Designing a nanobody against an Acetobacter DUF937 protein

The target is a DUF937 domain-containing protein from Acetobacter, possibly a single domain of it: MSEFFQNILGKVGSVLGVDAQNAIQQQVQTWLQPQNVQALLDKADQAGLGDKVRSWVSQSGNLPVTPDEIHDILGSGAVHDLVERTGLPADSVLSALAHFLPAAVNAKTPDGVLPATPEKSA

The binder starts as this nanobody, numbered sequentially like the target: QVQLVESGGGLAKPGGSLRLSCVATGTFSNYNGMGWYRQAPGKDRELVAEIYRNGIPYYADSVKGRFTISRDDAKNAVYLQMSDLKSEDTAVYYCNIEVPGDPSSPFDSDKYWGQGTRVTVSS

The predicted pose of the binder on its target:
Amino acid sequence: MSEFFQNILGKVGSVLGVDAQNAIQQQVQTWLQPQNVQALLDKADQAGLGDKVRSWVSQSGNLPVTPDEIHDILGSGAVHDLVERTGLPADSVLSALAHFLPAAVNAKTPDGVLPATPEKSA
Amino acid sequence: QVQLVESGGGLAKPGGSLRLSCVATGTFSNYNGMGWYRQAPGKDRELVAEIYRNGIPYYADSVKGRFTISRDDAKNAVYLQMSDLKSEDTAVYYCNIEVPGDPSSPFDSDKYWGQGTRVTVSS
């Protein structure tokens, strides 16, 4: 169990219940597995937000993201999965993800490098 | 295949109201959500509102407090009650249903669209 994810969820978890925290953590861990990371970057580039997502990998600061921008990056299907699993208002899910996703990506890339995938970029 | 038929668009004055309707027909076993997108001339299609399968709605900031999405499961219909209309709301409004795609990808889904209904808000 990742202490980094628990610490991030702890700060947002004062607004969310434990079951919702676990669902968000599990979903974000899935999105950040090597086989899925390139698809996330592709979605961010399609939304015009690729520079923000790439900043989360860097060892400098993370560029902030809004709930609407998170929705643009993830798309309705990914947001629906969390809304359905948590039963929370969509605004609450998206606000939590606006804090969680940048921090989770940064924590999973301590060397400033995304996990390698078997497919080339571009 | 899912087919979507929109109605209720038209001309409104600023501050006025319109109610959009969309009926979904065809075969699908599950869906992520139903909702409305809009596209103004020269702009990309943008999400306006959606209602997820569990009944939870989402609204874009530009329409919060003015628009209400609702669903009638017996008719497979989704509605958008638009109030306090502004000239910025002028667009073609598209009904949308999103269904899960390939389960091996967490971001994969299929979107089905209606042909659109035009809303014009002008004085």

All structures and binding changes here are computed predictions, not laboratory measurements.

1. The binder is altered by Tyr52→His + Ile56→Lys + Glu98→His. In CDR2, Tyr52 rests against target Val79, His80 and Val83, and Ile56 against Val83 and Gly87 through Pro89; in CDR3, Glu98 touches target Ser76 and hydrogen-bonds to the Gly77 backbone. The predicted grip loosens, and no reliable pose emerges. Polar groups may suit this largely nonpolar surface poorly, though no single mutation can be blamed.

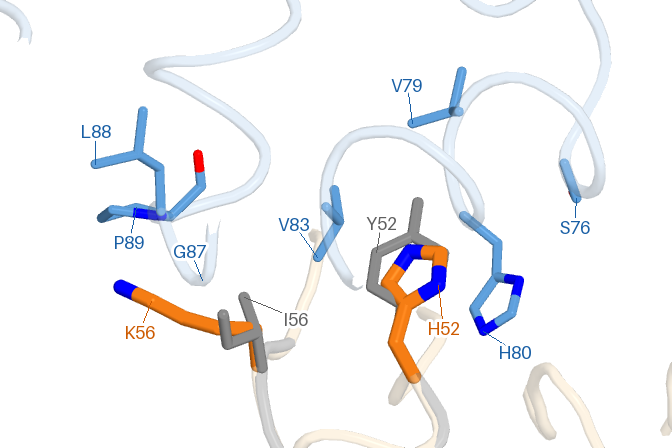
Tyr52→His and Ile56→Lys overlaid on the earlier pose near target Val79, His80 and Val83, with old side chains gray, new ones orange and target residues blue. Each close-up shows one of several predicted models, with close polar atoms joined by dashes; a bond that most other predictions lack is treated as absent in the text.

2. Arg53 in CDR2 only grazes target His80 and Glu84. When Arg53→Gly is introduced into the incumbent, still the starting design, predicted binding holds steady. Glycine still brushes His80, so the long side chain seems to add little. The incumbent stays.

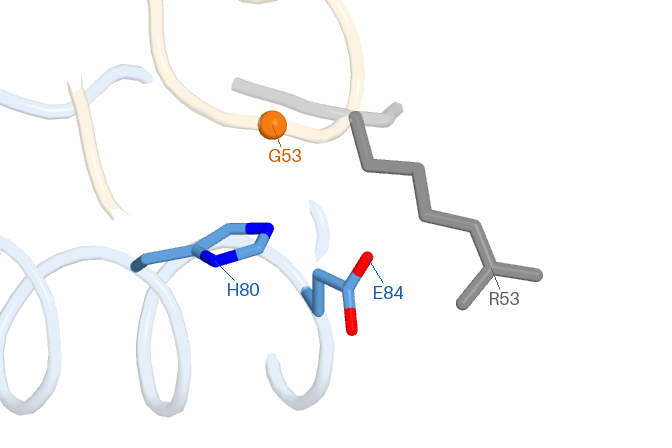
Arg53→Gly beside target His80 and Glu84.

3. Tyr31→Ile + Tyr52→Lys + Phe107→Glu replaces three aromatics. Tyr31 in CDR1 skims target His80, Tyr52 covers Val79, His80 and Val83, and Phe107 in CDR3 lies against Trp31, Ala39 and Leu40. The combination probably leaves the binder holding less tightly. Its placement becomes uncertain, plausibly because charges replace rings at two hydrophobic patches.

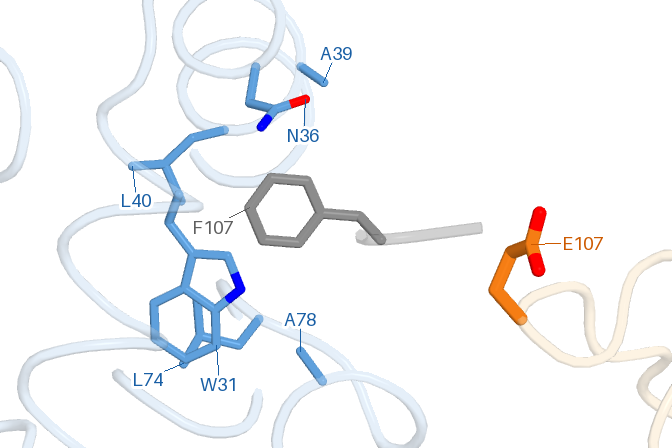
Phe107→Glu overlaid on the earlier pose near target Trp31, Ala39 and Leu40.

4. Tyr52→Arg changes only the residue covering target Val79, His80 and Val83. Following this mutation, the binder is expected to bind less tightly, and it finds no convincing pose. A flexible, charged chain is likely a poor substitute for a flat ring against valines.

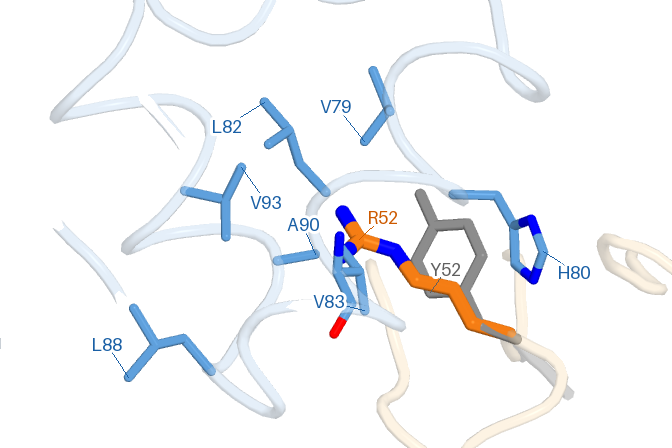
Tyr52→Arg overlaid on the earlier pose near target Val79, His80 and Val83.

5. The binder is altered by Phe107→Tyr, adding a hydroxyl to the ring that meets target Trp31, Ala39 and Leu40. Its modelled grip weakens, and its position is no longer well defined. Burying a hydroxyl costs energy unless it finds a partner, and this patch may offer none at the ring's tip.

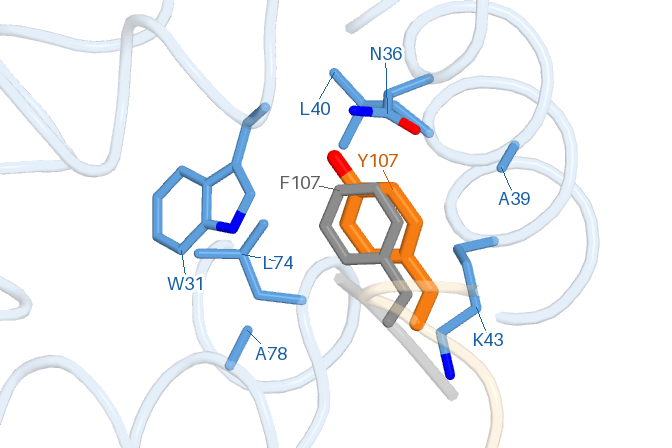
Phe107→Tyr among target Trp31, Ala39, Leu40 and Leu74.

6. Glu50 in CDR2 hydrogen-bonds to target Ser76, Tyr52 lies over Val79, His80 and Val83, and Glu98 accepts a hydrogen bond from the Gly77 backbone. When Glu50→Ser + Tyr52→Ser + Glu98→Lys is introduced, predicted binding declines, with no dependable pose. Losing the ring, losing either acid, or adding the positive charge could be responsible.

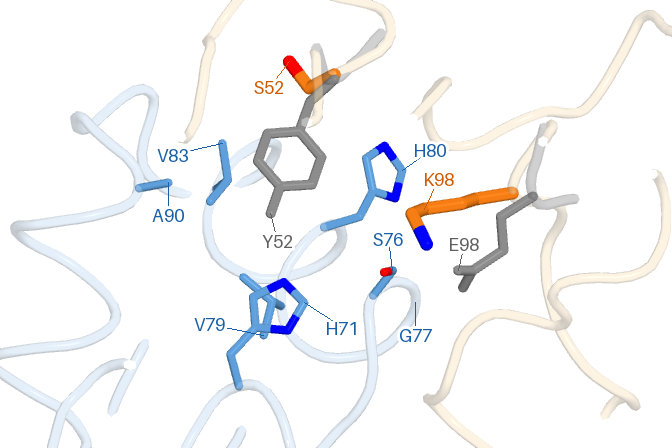
Tyr52→Ser and Glu98→Lys overlaid on the earlier pose near target Ser76, Gly77, Val79 and His80.

7. Tyr31→Ile, now alone, replaces a residue that just reaches target His80. It probably leaves the binder holding about as tightly, and is not kept. Ile31 makes no lasting target contact, while binder Arg53 settles against His80. The loss in trial 3 therefore likely arose at position 52, 107 or both.

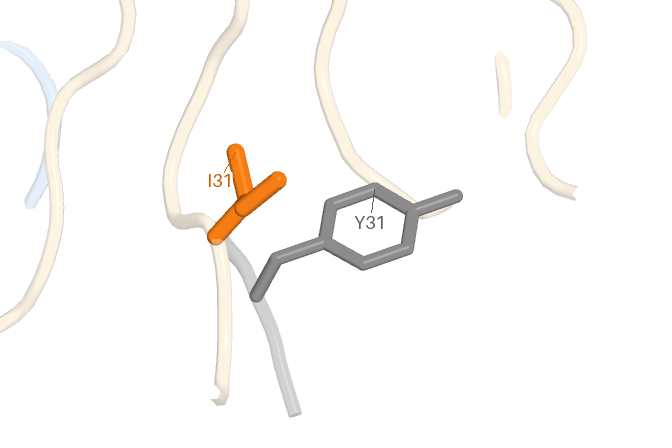
Tyr31→Ile, with no target residue close enough to be drawn.

8. Tyr58→Leu replaces a CDR2 residue that hydrogen-bonds to target Asp68 and leans on His71, Ala90 and Leu94. Following this mutation, the binder is predicted to bind more tightly, and it becomes the incumbent. Leu58 gives up Asp68 and His71 and nestles against Ala90, Asp91 and Leu94. A compact, branched side chain may fit this spot well enough to outweigh the lost hydrogen bond.

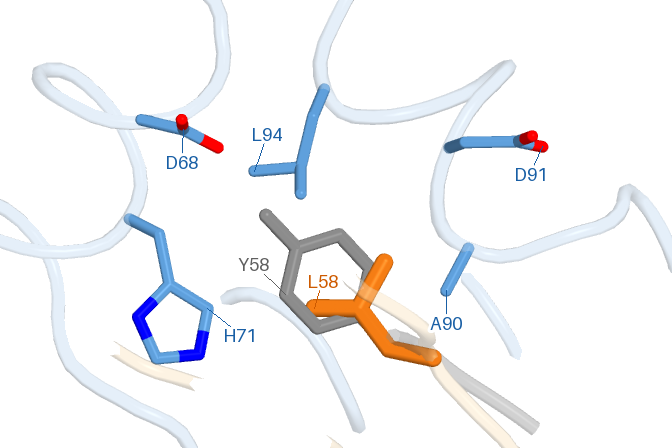
Tyr58→Leu near target Asp68, His71, Ala90, Asp91 and Leu94.

9. The binder is altered by Arg53→Leu, at a residue that now presses on target His80. Its computed grip is essentially unchanged, so arginine stays. Leucine makes only glancing contact with His80; as with glycine, the side chain here appears to matter little.

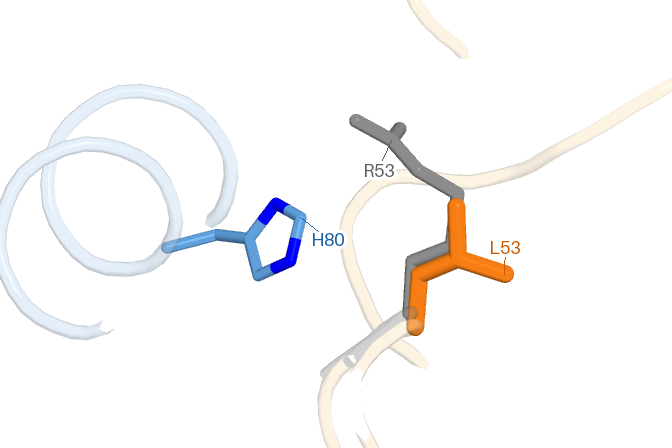
Arg53→Leu beside target His80.

10. In the incumbent, Phe107 contacts target Trp31, Ala39, Leu40, Lys43 and Leu74. When Phe107→Trp is introduced, predicted binding improves, and the mutation is carried forward. Tryptophan keeps those neighbors and also reaches Asn36. Its broader ring probably fills the patch more fully, without the projecting hydroxyl of tyrosine.

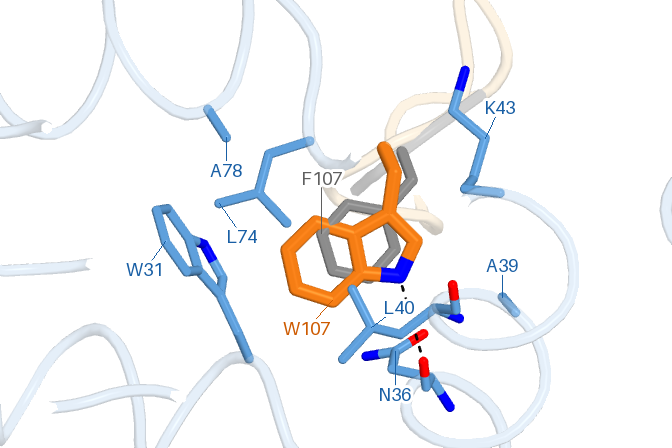
Phe107→Trp among target Trp31, Asn36, Ala39, Leu40, Lys43 and Leu74.

11. Leu58→Gly + Pro106→Met + Ser109→Asp alters the contact with target Ala90, Asp91 and Leu94, along with two CDR3 residues: Pro106, against target Trp31 and Asn36, and Ser109, at the fringe of Lys43. It probably leaves the binder holding far less tightly. No credible pose remains. Stripping away the leucine and loosening the loop are both plausible causes.

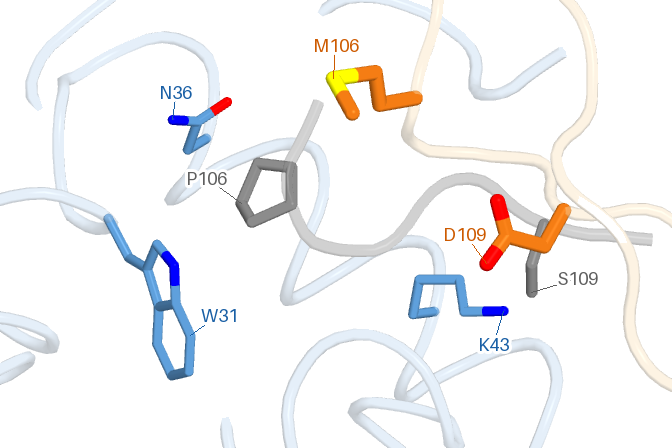
Pro106→Met and Ser109→Asp overlaid on the earlier pose near target Trp31, Asn36 and Lys43.

12. Pro106→Phe changes only the residue against target Trp31 and Asn36. Following this mutation, the binder is expected to bind less tightly. Phenylalanine touches the same residues, so the contacts do not explain the decline. Proline's rigid backbone may help position the neighboring Trp107.

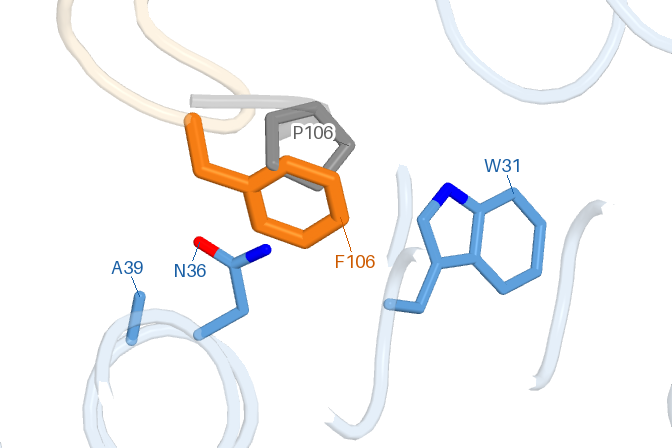
Pro106→Phe near target Trp31, Asn36 and Ala39.

13. The binder is altered by Asn54→Leu + Glu98→Asn + Trp107→Thr. Asn54 in CDR2 touches target His80 and Glu84, Glu98 sits by Gly75 and hydrogen-bonds to Ser76 and Gly77, and Trp107 fills the patch around Trp31 and Leu40. The predicted grip loosens sharply, and the pose becomes unreliable. Losing the large ring is a likely contributor, but the other mutations may share the cost.

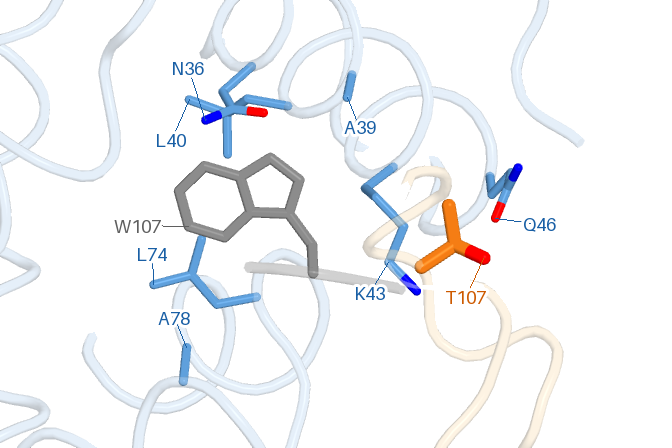
Trp107→Thr overlaid on the earlier pose near target Ala39, Leu40, Lys43 and Leu74.

14. Ile56 now rests on target Val83 alone. When Ile56→Val is introduced, modelled binding improves, giving a new incumbent. Valine keeps the same contact with one carbon fewer. The contacts offer no explanation, though the shorter chain might allow a closer fit.

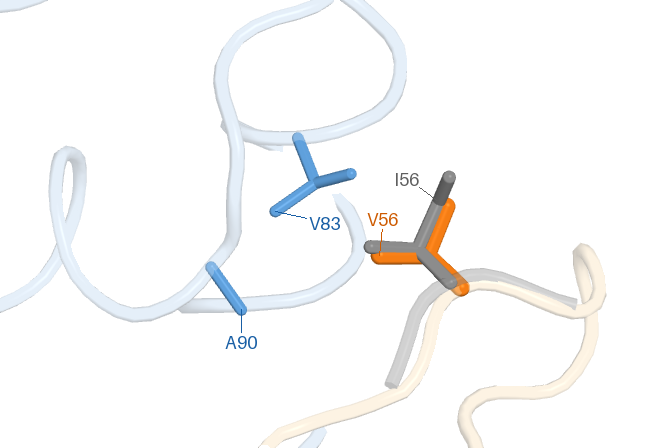
Ile56→Val near target Val83 and Ala90.

15. Gly33→Ala + Arg53→Ser + Glu98→Asp alters all three CDRs. Gly33 grazes target Ser76, Arg53 leans on His80, and Glu98 lies by Gly75 while hydrogen-bonding to the backbone of Ser76 and Gly77. The combination probably leaves the binder holding more tightly, and it is kept. Ala33 still grazes Ser76, and Asp98 touches it without the backbone bonds. Binder Ser53 and Asn32 both gain hydrogen bonds to target His80, while binder Asn54 loses contact with it. The new bonds may account for the gain, but no mutation can be credited alone.

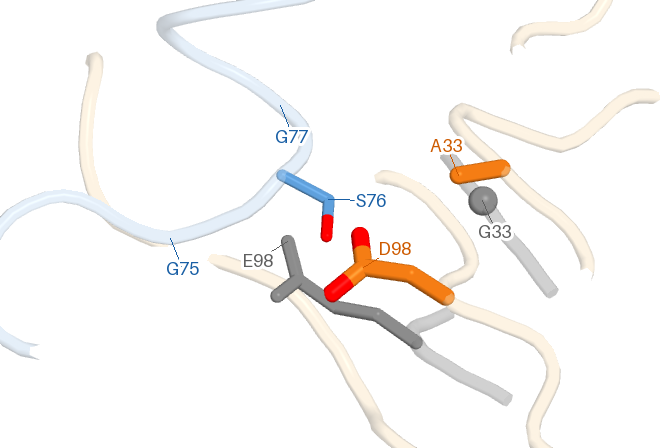
Glu98→Asp and Gly33→Ala near target Gly75, Ser76 and Gly77.

The best design carries Gly33→Ala + Arg53→Ser + Ile56→Val + Tyr58→Leu + Glu98→Asp + Phe107→Trp and is predicted to bind far better than the start, with a confidently modelled interface: QVQLVESGGGLAKPGGSLRLSCVATGTFSNYNAMGWYRQAPGKDRELVAEIYSNGVPLYADSVKGRFTISRDDAKNAVYLQMSDLKSEDTAVYYCNIDVPGDPSSPWDSDKYWGQGTRVTVSS

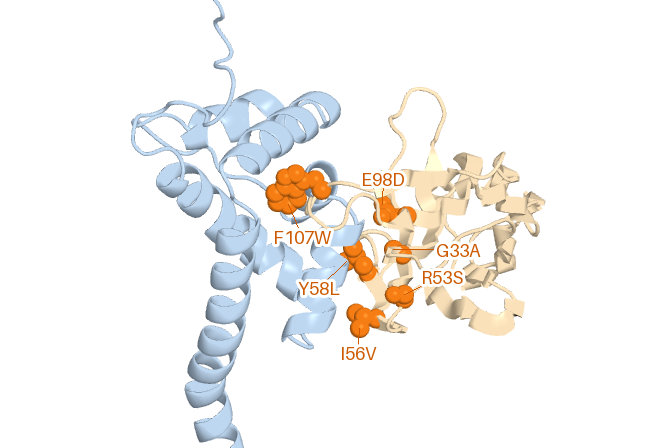
The final complex, with the target pale blue, the binder pale orange and side chains that differ from the start as orange spheres.

Against this largely helical site, the predictions favor hydrophobic anchors with polar contacts around them. Binder position 107 prefers tryptophan, which covers target Trp31, Ala39, Leu40, Lys43 and Leu74 and, in the final model, hydrogen-bonds to the Asn36 backbone; proline is favored beside it at 106. In CDR2, the predictions support tyrosine at 52 against target Val79 and His80, valine at 56 against Val83, and leucine at 58 against Ala90 and Leu94.

The final model also has hydrogen bonds from binder Glu50 to target His71 and Ser76 and from binder Asn32 and Ser53 to target His80, plus a salt bridge from binder Lys64 to target Asp91. These are reasonable to keep, as is an acid at 98, though none is tested in isolation. Binder positions 31 and 53 tolerate substitution. The predictions disfavor arginine at 52, tyrosine at 107 and phenylalanine at 106 and, less certainly because the evidence comes from combinations, other charged or very small residues at the hydrophobic anchors.